# Fitting a Nanobody to a Helical Surface

A helical protein face poses a chemical problem for a binder. Most of its backbone hydrogen bonds are already satisfied, so recognition rests largely on side chains, and the binder must cover the nonpolar ones without stranding their charged and polar neighbours. The target here is the PTS lactose/cellobiose transporter subunit IIA from Holdemania, and the binder is a 122-residue nanobody.

Target sequence: MKYTNEDLNQVAMQIILHAGNGRTILNSIFEKLDENPEHFLKEAKKEITEAHKLQTGVLQTTINDDNFHPTLLFSHAQDTLMSIYSEYHTTVNLLKLKRFLQDQPHE

Starting nanobody: EVQLVESGGGVVQPGGSLRLSCAASGFSIRLYVMYWYRQAAGIERELIASIYIADETEYVDSVKGRFTISRDNSENTMYLQMNSLRAEDTGLYYCASFVRSRRSPSSLTRYWGQGTLVTVSS

Predicted structure:
Amino acid sequence: MKYTNEDLNQVAMQIILHAGNGRTILNSIFEKLDENPEHFLKEAKKEITEAHKLQTGVLQTTINDDNFHPTLLFSHAQDTLMSIYSEYHTTVNLLKLKRFLQDQPHE
Amino acid sequence: EVQLVESGGGVVQPGGSLRLSCAASGFSIRLYVMYWYRQAAGIERELIASIYIADETEYVDSVKGRFTISRDNSENTMYLQMNSLRAEDTGLYYCASFVRSRRSPSSLTRYWGQGTLVTVSS
């Protein structure tokens, strides 16, 4: 079960799609600050996890191939996924900071 | 240099428990998906557990409900808690990740530990 370059590019496009969906959901949090963000965080995490599962599926087929070379599009998809993970983590931290600031006493 | 070192294997009776550790160096495990594989004699390595972003986890059906993957990012260490062990769980257990190579930063390089042996025997 070995991926051709065409197969890798098809998987890469699916990874980018799921990562992009996750980004769109994360952006909704900041456009709807008066809503509870937890539903949006859960749905974004689901999209990002689906992208990671697709990446894992490809990497599993390389278990006995020390010379695996991804296509440029697949490498781009991996970088996009890392970027969206960073955006997810940053969003979680910003929401923690917002809560901390709302709980601060004022003079 | 990227290294993964497994530990915690041993001999245990059916129904018993073990906790495996995977100490990582040369990269931050927080940034990568981490995996546990196992290999029984004469069989290819089998992916059994994965830990994704925000600690989302996934398991193959044969270990679901019995094994728990986790990690401590501050210690750069991943764990596999194995409960209700069965004879078919006997094998070498490897942690793994795919980490960016300094020689080819546009690709992920597969890294394995040396494995830790788990033997489930009466």

All structures and outcomes are computed rather than measured, with each effect drawn from a comparison of predicted interfaces. Numbering is sequential along each chain and follows no antibody scheme. Residues belong to the nanobody unless marked as the target's. Each step mutates the incumbent, the best design so far.

## CDR2 and the helix bearing target K45 and H52

Step 1 makes the mutation Y52F. Predicted engagement of the target wanes relative to the starting design. Y52, in CDR2, lies against target H52 and K53, whereas the variant cannot be placed reliably on the target. Only the hydroxyl is removed, which suggests that it matters, although the starting contacts show no hydrogen bond that would explain why.

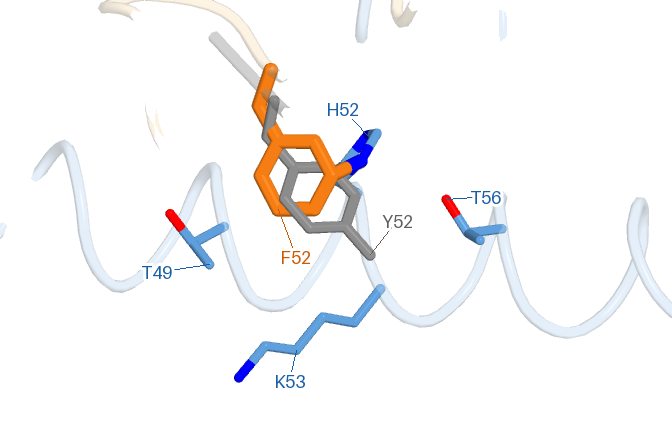
Y52F beside target T49, H52, K53 and T56, with the old side chain gray, the new one orange and the target's residues blue. Throughout, dashed lines are the polar contacts of just the one model drawn; only those that persist from model to model count as bonds in the text.

Step 2 tests A54L. With leucine in place, predicted binding is about the same as for the incumbent. Alanine touches target K45 and Y88. Leucine also reaches target I48, Y85 and H89 and adds a backbone hydrogen bond to target K45, while L31 meets target Y85. More contact need not make a better interface, and the mutation is not kept.

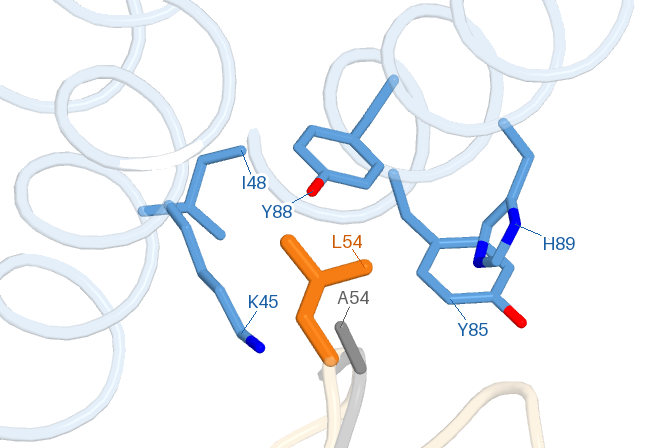
A54L among target K45, I48, Y85, Y88 and H89.

Step 3 tries A54I, and modelled recognition equals that of the incumbent. Isoleucine adds target I48 to alanine's partners, and Y52 picks up target T49. The site appears to accept larger aliphatic groups without rewarding them, so alanine stays.

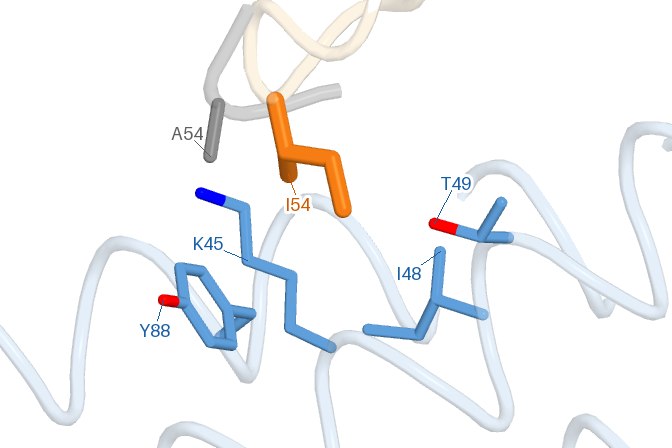
A54I with target K45, I48, T49 and Y88.

## CDR3 and CDR2 across the helical face

Step 4 combines F98L and S106I in CDR3. Predicted engagement persists essentially unchanged. L98 preserves the ring's contact with target L59 and adds target Q55. I106 loses serine's backbone hydrogen bond to target S75 and only grazes the surface, while R110 gains a bond to the backbone of target L59. Gains and losses may cancel, and neither mutation is retained.

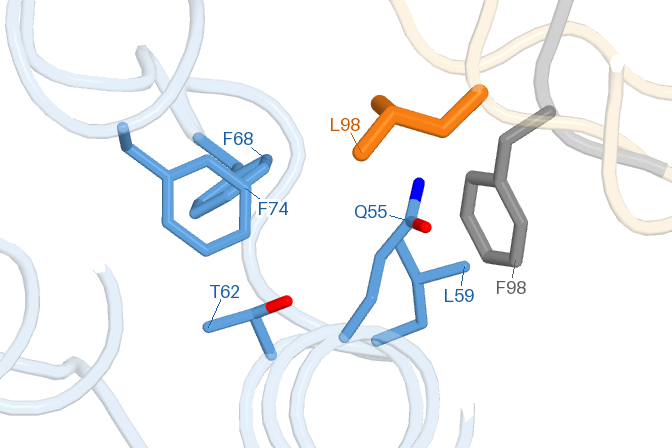
F98L near target Q55, L59, T62, F68 and F74.

Step 5 pairs Y52L with F98Y. Binding is predicted to be weaker than for the incumbent. The original rings rest on target H52 and K53 and on target L59, respectively, but the variant has no dependable binding geometry. Losing Y52 is a plausible cause, given step 1, though the new hydroxyl at position 98 may contribute.

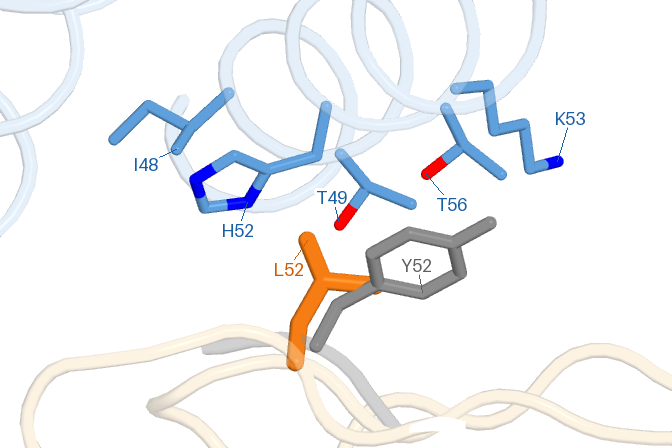
Y52L, laid onto the earlier design's pose, beside target I48, T49, H52, K53 and T56.

Step 6 introduces E56M in CDR2 and R110H in CDR3. Computed recognition matches that of the incumbent, which stays. M56 trades a salt bridge to target K45 for packing against target K45 and T49. H110 still touches target I63, but lacks arginine's salt bridge to target D66 and its bonds to the backbone of target T62 and I63. These ion pairs seem replaceable, perhaps because water competes for them.

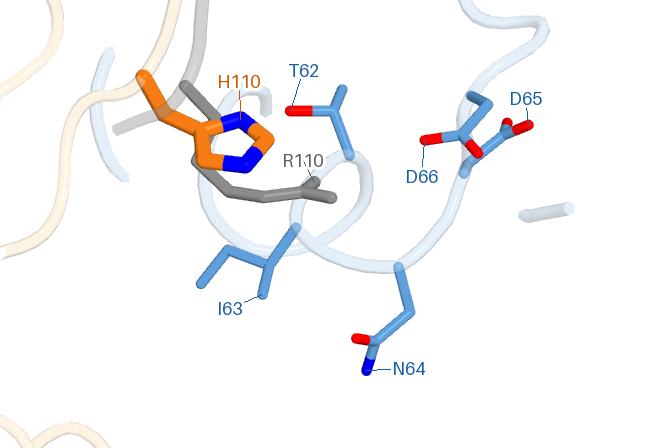
R110H alongside target T62, I63, N64, D65 and D66.

## CDR1 and the neighbouring loops

Step 7 places R30I in CDR1. Modelled engagement holds steady, and the mutation is set aside. Arginine only brushes target Y85 and H89, whereas isoleucine settles against the histidine. This added nonpolar contact is apparently too modest to matter.

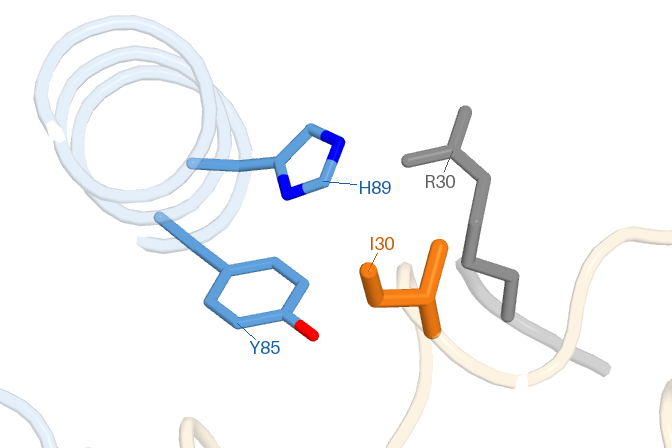
R30I next to target Y85 and H89.

Step 8 joins Y35F and E56F. With both in place, expected binding is weaker than for the incumbent, and the complex becomes uncertain. Phenylalanine can supply neither the hydrogen bond from Y35 to target T56 nor the salt bridge from E56 to target K45. Since step 6 tolerates loss of that charge, suspicion falls on the missing hydroxyl, but a rigid ring at position 56 could also be responsible.

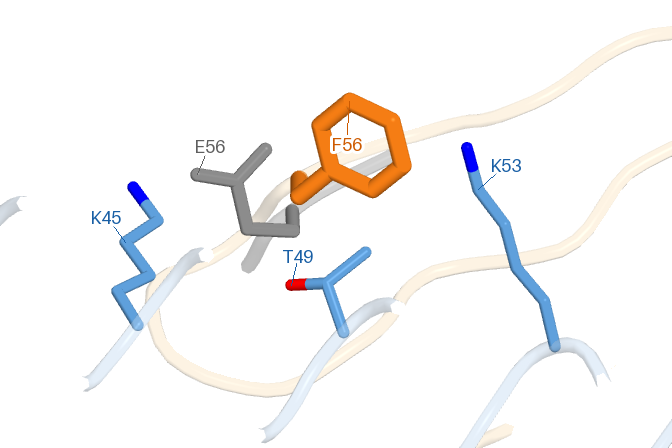
E56F facing target K45, T49 and K53.

Step 9 makes V33D and E56D. Predicted recognition is level with the incumbent's, so neither is adopted. D33 keeps valine's packing against target H52 and forms hydrogen bonds to target H52 and Q55. D56 retains the salt bridge to target K45 and bonds to target T49. The new bonds may merely repay the cost of stripping water from a carboxylate.

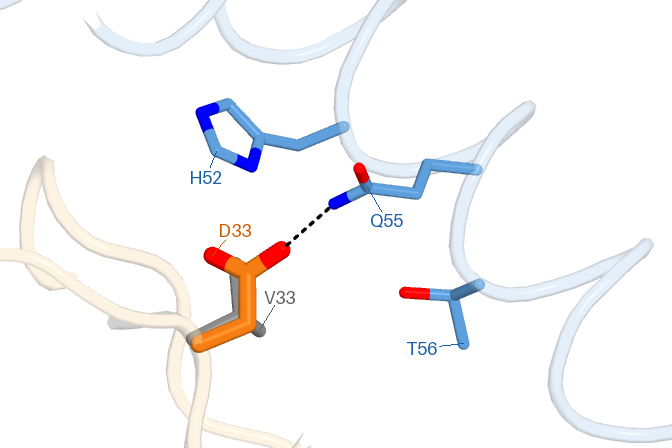
V33D beside target H52, Q55 and T56.

## The surface around target L59 and Q78

Step 10 couples S50L in CDR2 with F98Q. Computed engagement declines, and no trustworthy arrangement of the complex emerges. S50 has no stable target contact, while F98 covers target L59. Leucine may crowd the space around position 50, or a polar amide may suit the target's leucine poorly; the pair cannot separate these explanations.

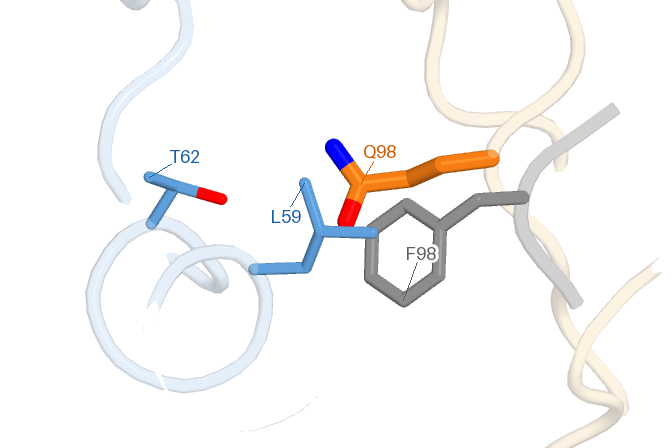
F98Q near target L59 and T62.

Step 11 repeats V33D, now with L108I in CDR3. Predicted binding is about as strong as for the incumbent. D33 again bonds to target H52 and Q55. Where L108 skims target Q55 and Q78, I108 rests on target P70 and Q78, and E56 gains contact with target T49. These additions bring no net benefit, and the starting design remains the incumbent.

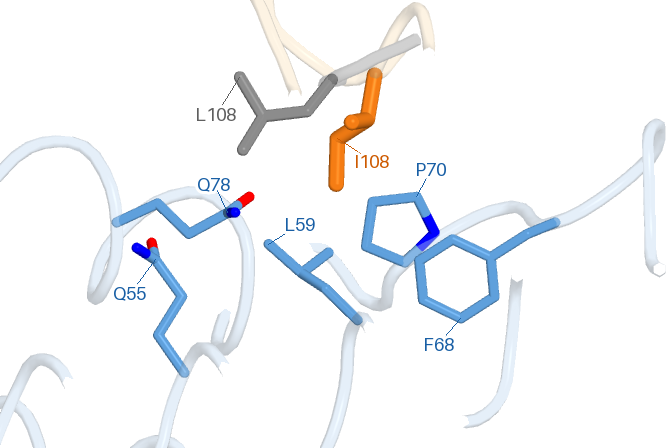
L108I among target Q55, L59, F68, P70 and Q78.

Step 12 combines I53P in CDR2 with R100I in CDR3. Modelled recognition improves over the incumbent, and both mutations are carried forward. P53 gives up isoleucine's contacts with target I48 and Y88, keeps target H52 and Y85, and gains a backbone hydrogen bond to the latter. I100 exchanges a salt bridge to target D79 for packing against target P70, F74, S75 and Q78, with a backbone hydrogen bond to that glutamine.

The nanobody also shifts. L108 meets target L59 and F68, E56 meets target T49, and framework Y37 loses its hydrogen bond to target Q60. Better nonpolar burial by CDR3 and a stiffer CDR2 are both reasonable explanations, but neither mutation is tested alone.

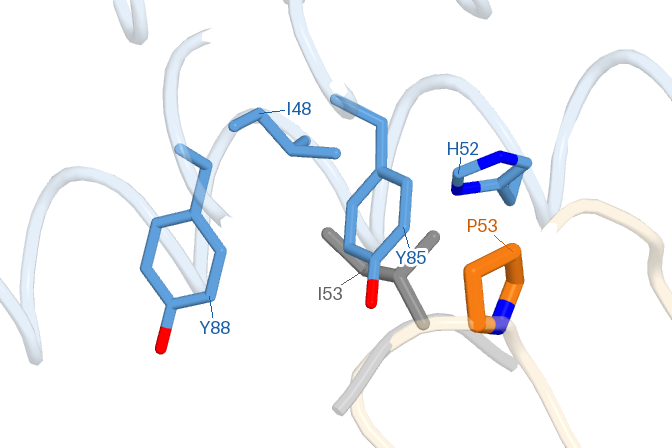
I53P with target I48, H52, Y85 and Y88.

## Polar contacts and the region around target H52

Step 13 shortens a CDR2 acid with E58D. Predicted engagement intensifies, and this variant becomes the incumbent. Aspartate keeps the salt bridge to target K53 without glutamate's packing against it, and E44 loses a hydrogen bond to target N64. The contacts alone do not explain the gain. Possibly the shorter side chain sacrifices less freedom in forming the ion pair.

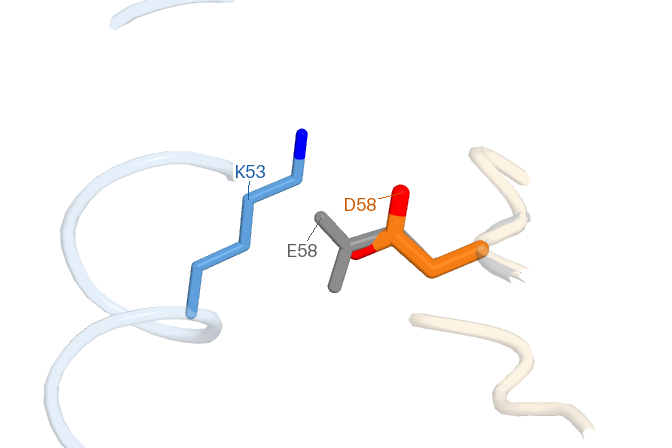
E58D opposite target K53.

Step 14 alters CDR3 with V99Q and R110S. Binding is predicted to be far weaker than for the incumbent, and the variant finds no convincing placement. V99 has only a glancing contact with target Q78, but R110 now lies against target T62 and bonds to its side chain and to the backbone of target T62 and D65. Serine is probably too short to do likewise. However, histidine is tolerated here in the earlier pose, and Q99 may itself disturb the loop.

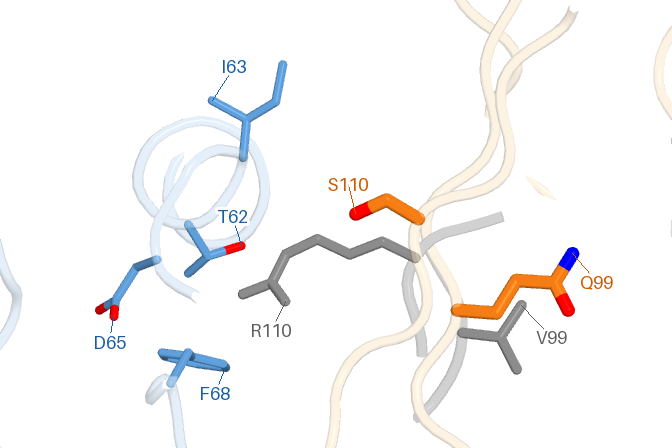
R110S and V99Q with target T62, I63, D65 and F68.

Step 15 tests V33I. Computed recognition is poorer than in the incumbent. Both side chains touch target H52, so the contacts offer no explanation. The extra carbon may be awkward to accommodate in a closely fitted space.

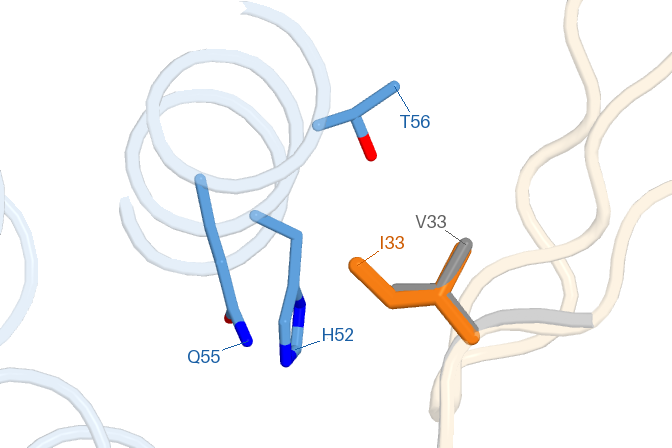
V33I beside target H52, Q55 and T56.

Step 16 brings together A54Q and D58Y. Predicted engagement falls sharply, leaving the bound geometry unresolved. In the incumbent, A54 touches target K45 and makes a backbone hydrogen bond to it, while D58 pairs with target K53. Tyrosine cannot replace that charge, and glutamine brings a polar group to a site so far filled by aliphatic ones. Either mutation, or both, could account for the loss.

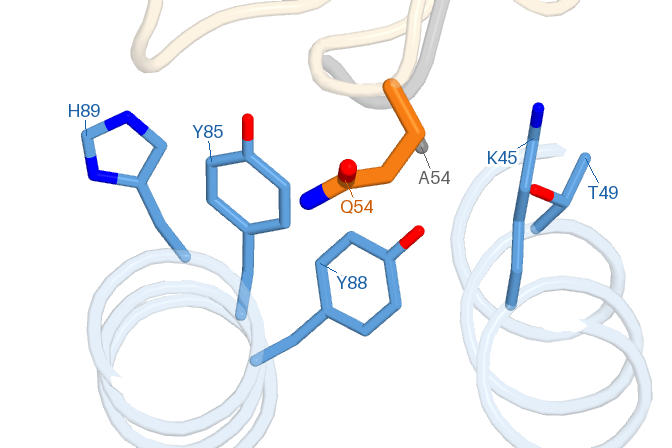
A54Q, laid onto the earlier design's pose, near target K45, T49, Y85, Y88 and H89.

## CDR1 against the target helices

Step 17 makes L31F in CDR1 and R103G in CDR3. With these in place, predicted binding is stronger than for the incumbent, and both are retained. L31 has no lasting contact, whereas F31 lies against target Y85 and H89. P53 loses its backbone hydrogen bond to target Y85. Packing among aromatic rings is the visible explanation, since position 103 makes no consistent contact in either form, but glycine could help indirectly by changing the loop's flexibility.

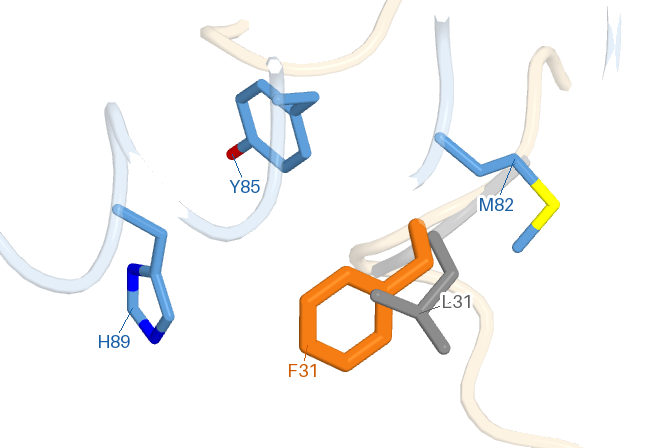
L31F with target M82, Y85 and H89.

Step 18 tries V33L. Modelled recognition is poorer than in the new incumbent. Leucine touches target Q55 as well as target H52, and P53 regains its bond to target Y85, but D58 loses its salt bridge to target K53. Together with V33I and the earlier tolerance of aspartate, this suggests that size matters more than polarity at position 33.

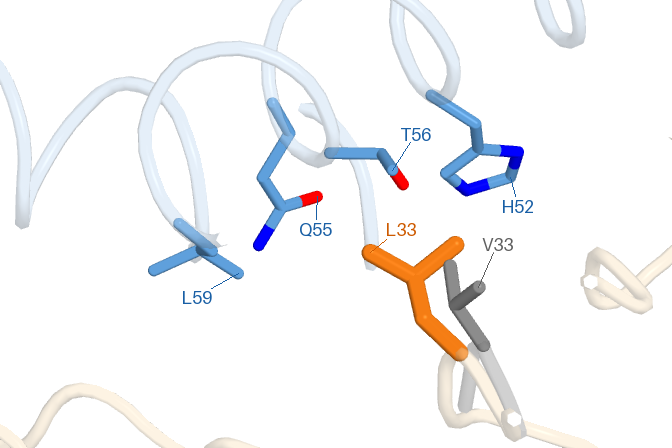
V33L near target H52, Q55, T56 and L59.

Step 19 introduces Y35T. Predicted engagement drops far below the incumbent's. Tyrosine both rests on target T56 and hydrogen bonds to it, whereas threonine only brushes target Q60. Y52 gains contact with target T56, but I100 loses its packing against target P70, F74 and S75. A hydroxyl on a short side chain seems no substitute for tyrosine's reach, which may also help to seat CDR3.

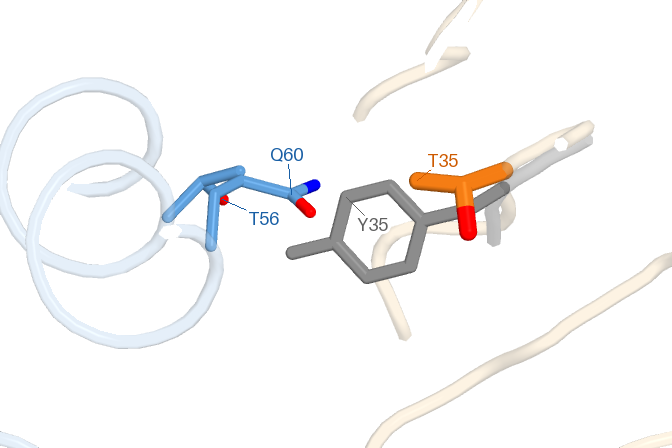
Y35T beside target T56 and Q60.

## The assembled interface

The best design is the product of step 17, carrying L31F, I53P, E58D, R100I and R103G. Its predicted binding is far better than that of the starting design, and its modelled interface is moderately confident.

Final nanobody: EVQLVESGGGVVQPGGSLRLSCAASGFSIRFYVMYWYRQAAGIERELIASIYPADETDYVDSVKGRFTISRDNSENTMYLQMNSLRAEDTGLYYCASFVISRGSPSSLTRYWGQGTLVTVSS

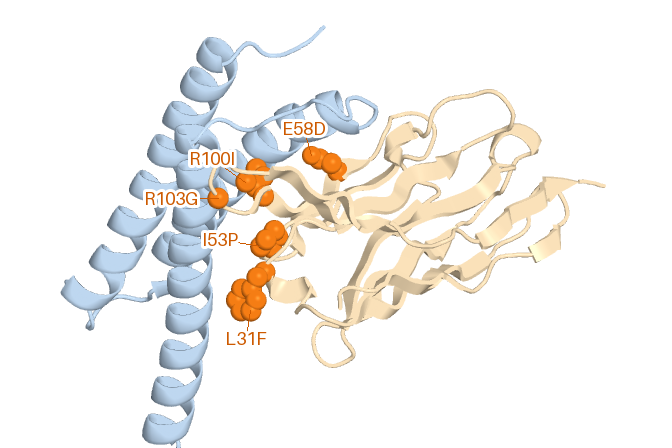
The whole final complex, with the target pale blue, the nanobody pale orange and side chains that differ from the start as orange spheres.

The predictions favor nonpolar packing supported by well-placed polar groups. Tyrosines suit position 35, against target T56, and position 52, against target T49, H52 and K53. In CDR3, hydrophobic F98 and L108 cover target L59, and I100 covers the patch around target P70 and F74. F31 and P53 meet target Y85. The support for F31, P53 and I100 comes only from paired mutations.

Around these contacts, the predictions favor a short acid at position 58 opposite target K53, and a compact residue at position 33 against target H52. R110 bonds to the target's backbone, R102 pairs with target D79, and framework Y37, L47 and W112 cover target Q60 and I63. Positions 30, 54 and 56 accept some aliphatic replacements in the starting pose, without gain.

The predictions argue against replacing Y35 or Y52 and against enlarging V33. They also disfavor the combinations S50L with F98Q, V99Q with R110S, and A54Q with D58Y. On this surface, an added contact is expected to help only when the rest of the interface can accommodate it, and often not even then.